The target is an antibiotic biosynthesis monooxygenase from Actinomycetes.

Target sequence: MADNAEPLVLINLFSMPKEVVDRFIDGWENSTAAAKDAKGFRGTRLHRSLDPDAEFPVVNIARWDSVEEWQEAVGRYFSAPAKGDRGPVSAKPGLYTVVHVTPDPRESAVHG

Starting binder: SKKLKERLKYEAELMKNYLHLLMQTIEAGEEAEKIYEELQKAADELKIDEIIEKAKELIEVLEKKGNEFAKYTIRVLKNIVEAFKKLKAEM

Every structure and binding outcome here comes from computation, not experiment.

What happens when the binder takes Glu13Ser and Leu21Val together?

Prediction: The calculation strongly disfavors this mutant. In helix 1 of the parent (the best design so far), Glu13 only grazes the target, while Leu21 nestles against target Trp70, Pro93, Gly94 and Leu95. The mutant has no reliable bound structure. Valine may be too short for this hydrophobic patch, though the two effects cannot be separated.

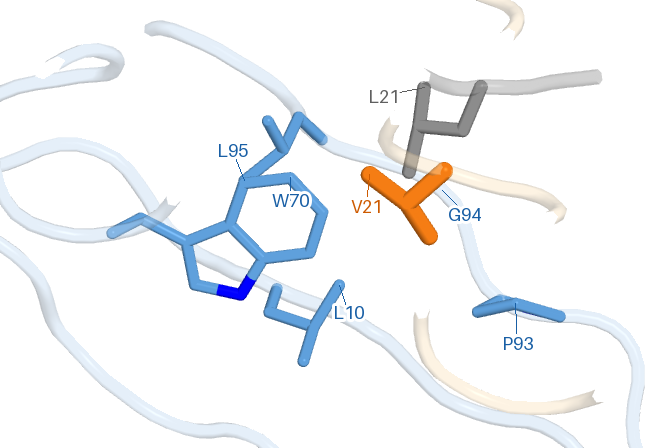
Leu21Val, with the old side chain gray, the new one orange, and target Leu10, Trp70, Pro93, Gly94 and Leu95 blue. Each close-up shows one of several predicted models, with close polar atoms joined by dashes; the discussion ignores those that don't recur across predictions.

How does the binder fare with Tyr10Ile and Leu21Pro?

Prediction: Predicted binding is far weaker. The parent's Tyr10 rests on target Pro88, but the mutant cannot be placed with confidence. Proline lacks a backbone NH and may distort helix 1, although either edit could contribute.

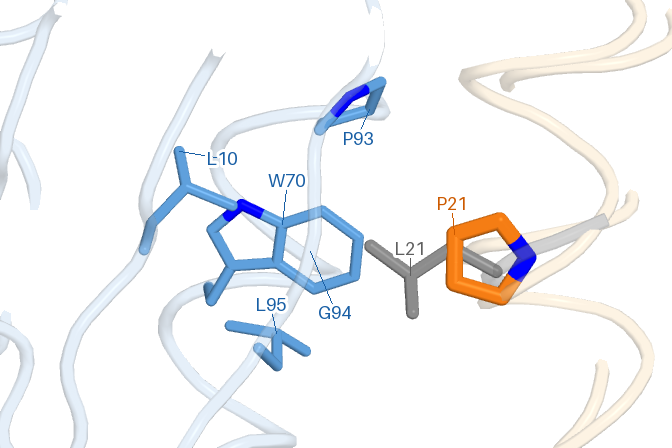
Leu21Pro, overlaid on the parent's pose, with target Trp70, Pro93 and Leu95.

What does Val76Phe do in the binder's helix 4?

Prediction: It is expected to enhance affinity, and this mutant becomes the parent. The ring keeps valine's contacts with target Val74 and Phe78 and also reaches Gly75, probably covering this nonpolar surface more fully. Among other changes, binder Arg75 gains a salt bridge to target Glu72, while binder Glu11 loses one to target Arg86.

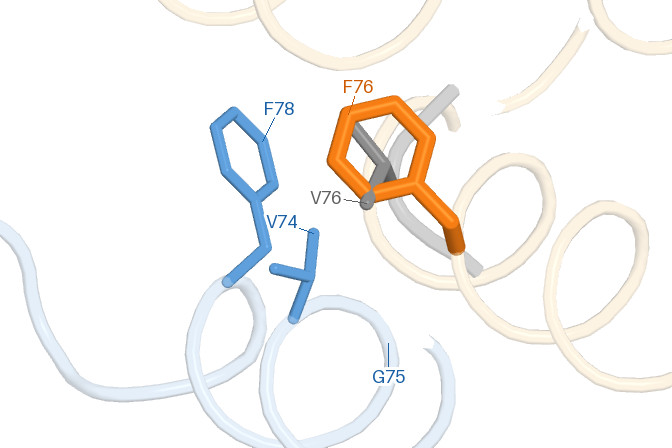
Val76Phe beside target Val74, Gly75 and Phe78.

What about Tyr72Lys with Asn79Thr, on the same helix?

Prediction: The pair is expected to hurt badly. Lysine keeps tyrosine's contacts with target Gln71 and Glu72 and forms a salt bridge to target Glu68. Threonine, however, gives up asparagine's hydrogen bond to the target's Gly75 backbone and its contact with Ser79, which may account for part of the cost.

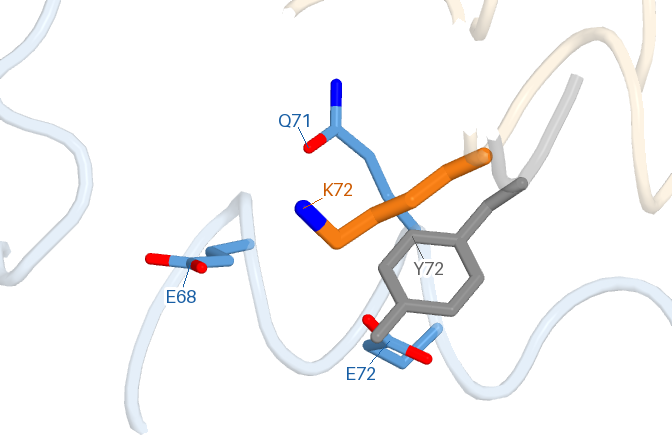
Tyr72Lys with target Glu68, Gln71 and Glu72.

How does Leu21Lys compare with the parent?

Prediction: It is predicted to impair binding severely. Leucine lies against target Trp70, Pro93 and Gly94, and with lysine no dependable complex emerges. Burying a charge in that nonpolar patch is the likely problem.

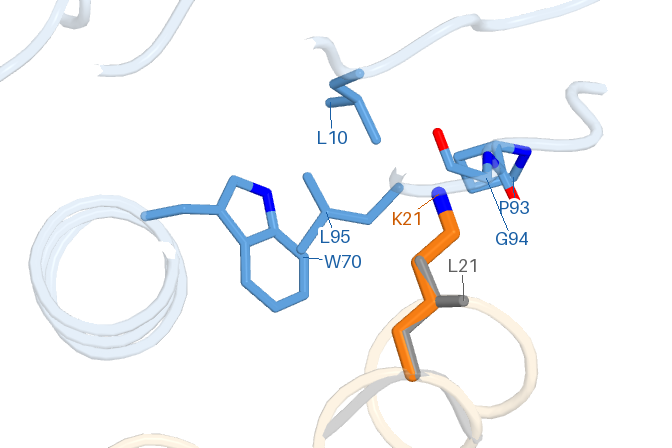
Leu21Lys, superimposed on the parent's pose, near target Trp70, Pro93 and Gly94.

What follows from Leu14Arg and Leu22Val in helix 1?

Prediction: Together they are expected to reduce affinity. Arginine retains leucine's contact with target Phe78 and adds a hydrogen bond to its backbone. Binder Leu22 spans target Trp70, Gln71 and Val74, whereas valine reaches only Trp70, so lost packing may outweigh the new bond.

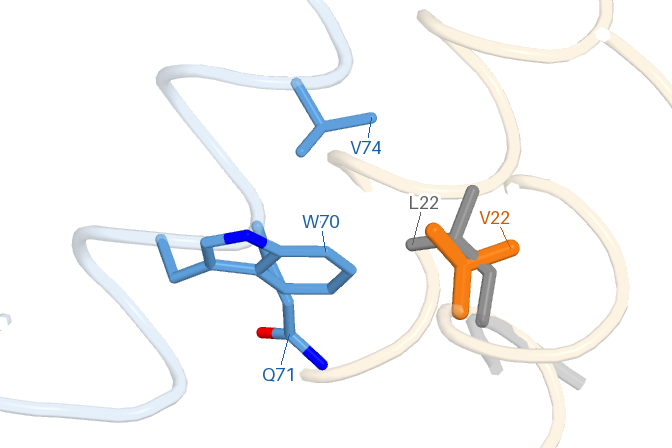
Leu22Val facing target Trp70, Gln71 and Val74.

What is the effect of Asn79Ser alone?

Prediction: Predicted binding is weaker. Serine merely brushes the target, losing the hydrogen bond to its Gly75 backbone and the close contact with its Ser79. As with threonine earlier, the hydroxyl seems to lack the reach of asparagine's amide.

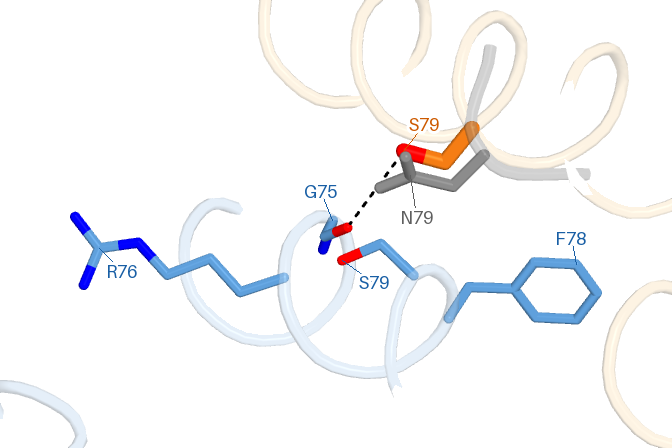
Asn79Ser among target Gly75, Arg76, Phe78 and Ser79.

And if Leu21Tyr puts an aromatic ring in helix 1?

Prediction: The mutant is heavily disfavored by the calculation and yields no trustworthy pose. Tyrosine is probably too bulky for leucine's place between target Trp70 and Pro93. Alongside valine, proline and lysine, this suggests a site selective for both shape and hydrophobicity.

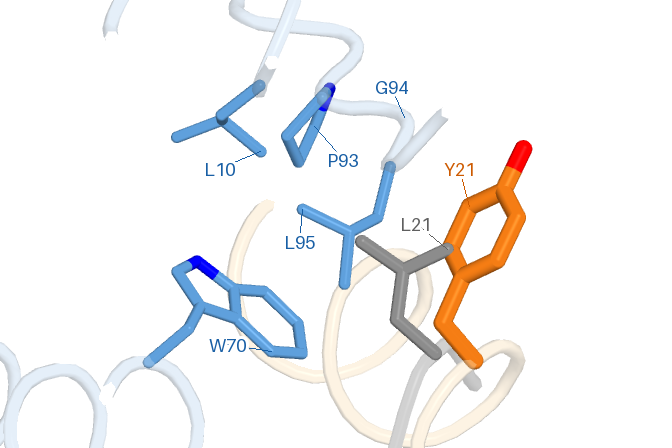
Leu21Tyr with target Leu10, Trp70, Pro93 and Leu95.

Where do Met15Ile and Tyr72Met leave the binder?

Prediction: Predicted binding is much weaker. In the parent, Met15 of helix 1 skims target Phe78, and Tyr72 lies along target Glu68, Gln71 and Glu72. Losing the broad ring may matter, but the mutant's placement is too uncertain for contacts to explain the result.

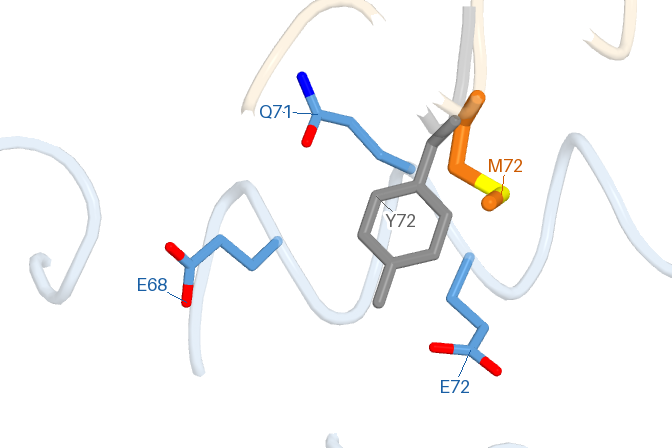
Tyr72Met beside target Glu68, Gln71 and Glu72.

What comes of Thr25Ser in helix 1?

Prediction: It is expected to reduce affinity sharply. Threonine touches target Val67 and hydrogen-bonds to target Gln71, while the serine mutant has no convincing bound arrangement. Serine keeps the hydroxyl but lacks the methyl group, suggesting that nonpolar bulk matters here.

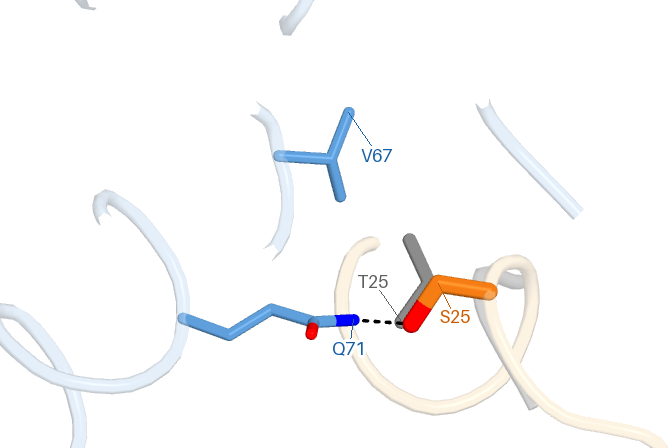
Thr25Ser next to target Val67 and Gln71.

How does the calculation treat Glu11Met?

Prediction: It disfavors the edit. At this helix 1 position, glutamate and methionine alike make only glancing contact with target Phe78, so the contacts leave the difference unexplained.

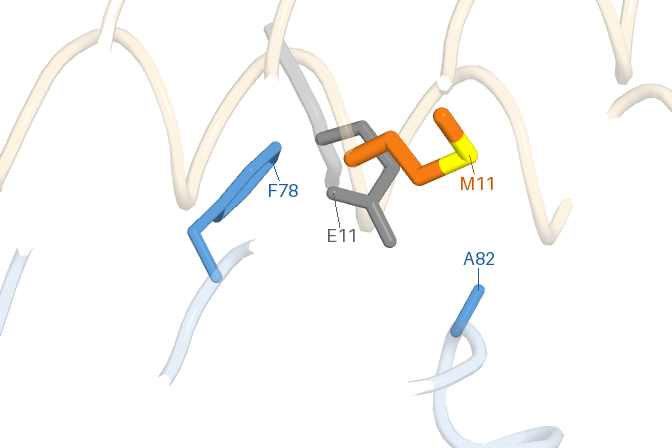
Glu11Met near target Phe78 and Ala82.

What if Thr25Phe is combined with Arg75Met?

Prediction: The combination is predicted to improve binding, and both edits enter the parent. Phenylalanine trades the hydrogen bond to target Gln71 for contact with target Leu95, keeping Val67. Methionine stays against target Gly75 and Arg76, losing the salt bridge to Glu72 but removing a positive charge beside Arg76. Added packing and reduced repulsion are both plausible causes. The pose also shifts, and binder Tyr18 gains a hydrogen bond to target Asn12.

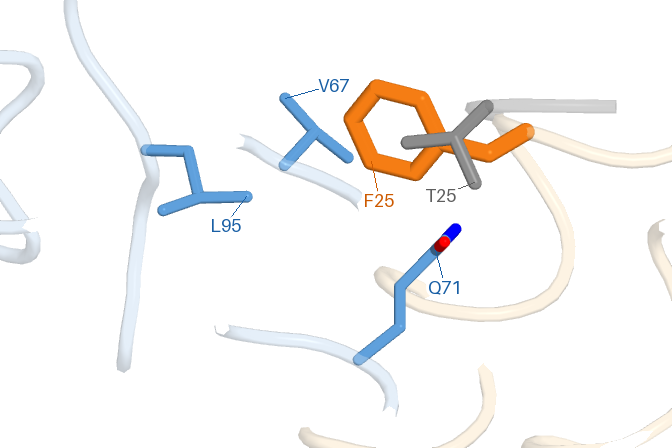
Thr25Phe with target Val67, Gln71 and Leu95.

How does this parent respond to Leu14Thr and Tyr72Lys?

Prediction: Predicted binding is about the same. Threonine exchanges packing against target Phe78, Arg86 and Ala91 for a hydrogen bond to the Ala91 backbone. Lysine stays against target Gln71 and Glu72, hydrogen-bonding to the Glu68 backbone instead of to Glu72. This hints that Asn79Thr drove the earlier loss with Tyr72Lys, though the parents differ.

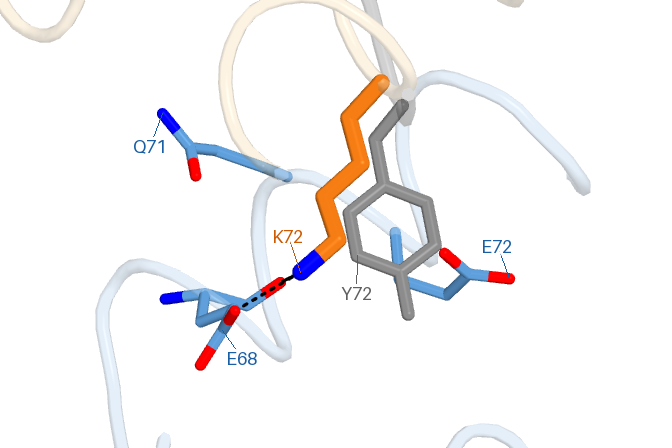
Tyr72Lys alongside target Glu68, Gln71 and Glu72.

What do Glu11Arg and Leu14Met do together?

Prediction: Expected affinity is essentially unchanged, and the parent stays. Arginine touches target Pro81 and hydrogen-bonds to its backbone, where glutamate hardly meets the target. Methionine keeps target Phe78 but loses Arg86 and Ala91, so gain and loss may cancel.

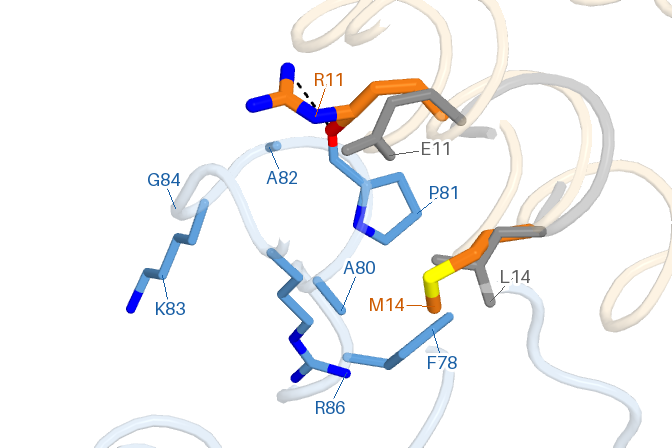
Glu11Arg and Leu14Met with target Phe78, Pro81 and Arg86.

What about Arg7Thr with Asn17Asp in helix 1?

Prediction: These edits are expected to hurt. Binder position 7 makes little contact either way. Aspartate touches target Pro93 but loses asparagine's hydrogen bond to the target's Ala91 backbone, plausibly because a carboxylate cannot donate one. The bond from binder Tyr18 to target Asn12 also disappears.

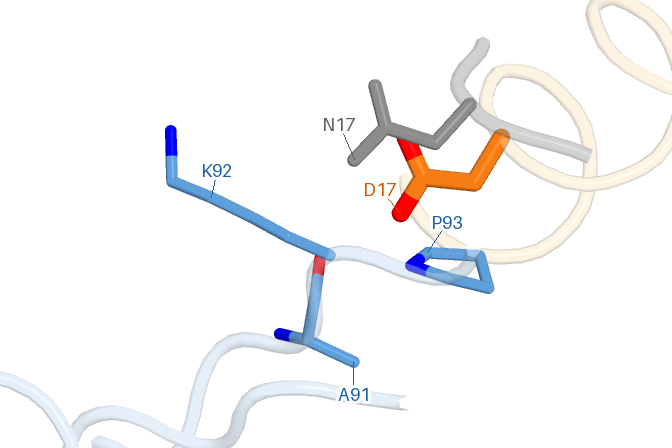
Asn17Asp beside target Ala91, Lys92 and Pro93.

How does Met75Tyr fare in helix 4?

Prediction: It is predicted to impair binding. Methionine lies against target Gly75 and Arg76, while tyrosine retains only Gly75. A flexible chain may follow this surface better than a rigid ring.

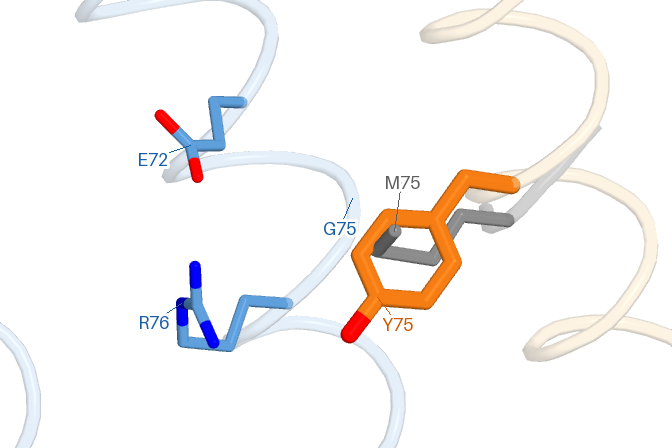
Met75Tyr near target Glu72, Gly75 and Arg76.

What happens with Arg7Lys and Lys86Glu?

Prediction: Predicted binding is stronger, and the mutant becomes the parent. Where arginine only grazes target Gly84, Lys7 hydrogen-bonds to the backbone of target Ala82 and Gly84. In helix 4, Lys86 has no lasting target contact, but glutamate forms a salt bridge with target Lys83. The edits may hold this target loop from both helices, though neither can be credited alone.

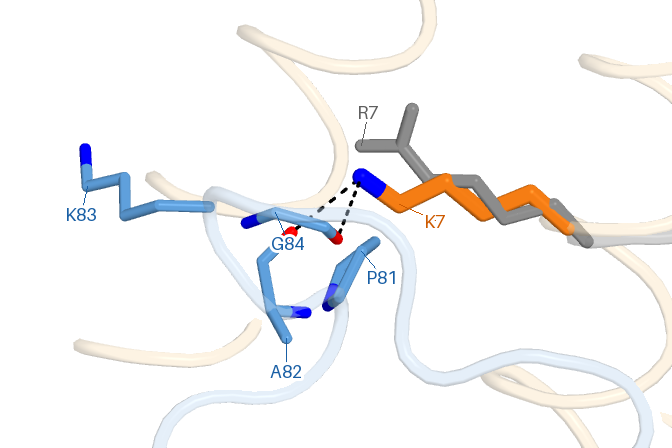
Arg7Lys with target Pro81, Ala82, Lys83 and Gly84.

What does Ala83Lys do in helix 4?

Prediction: The edit is disfavored by the calculation. Alanine sits against target Pro81, whereas lysine contacts target Phe78 instead. Binder Lys7 loses its bond to target Ala82, and binder Glu11 its salt bridge to target Arg86, suggesting that the long side chain unsettles the loop.

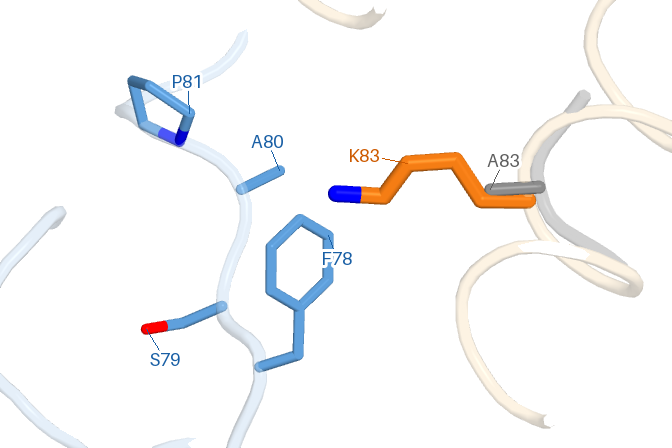
Ala83Lys among target Phe78, Ser79, Ala80 and Pro81.

Which design ranks highest overall?

It carries Arg7Lys, Thr25Phe, Arg75Met, Val76Phe and Lys86Glu. Its interface is confidently modelled, and its predicted binding is far stronger than the starting binder's.

Its sequence: SKKLKEKLKYEAELMKNYLHLLMQFIEAGEEAEKIYEELQKAADELKIDEIIEKAKELIEVLEKKGNEFAKYTIMFLKNIVEAFKELKAEM

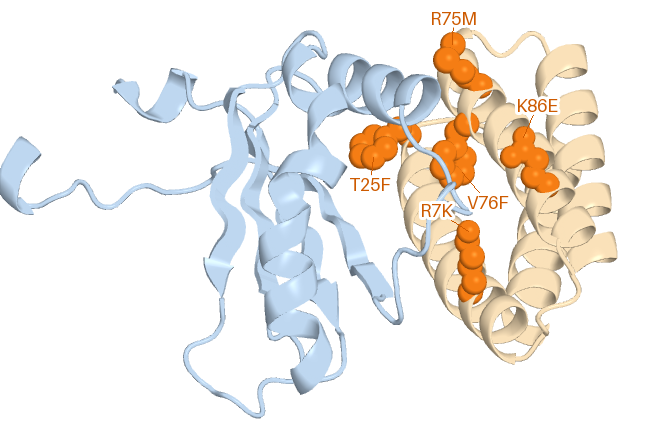
The whole final complex, with the target pale blue, the binder pale orange and side chains that differ from the start as orange spheres.

What does this target want from a binder?

The predictions favor a hydrophobic face built from binder helices 1 and 4: leucine at 21 against target Trp70 and Pro93, and phenylalanine at 76 against target Val74 and Phe78. Partly on the evidence of paired edits, they also favor leucine at binder position 22, a bulky nonpolar residue at 25 near target Val67 and Leu95, and uncharged, flexible methionine at 75 beside target Arg76.

Around that face, the preferred binder hydrogen-bonds to the target backbone through Lys7, Glu11, Asn17 and Asn79, and pairs its Glu86 with target Lys83. Binder positions 14 and 72 accept some changes, depending on the accompanying edits. The calculations argue against replacing binder Leu21 and against serine at 25 or 79, methionine at 11, tyrosine at 75, and lysine at 83, where a small alanine fits against target Pro81.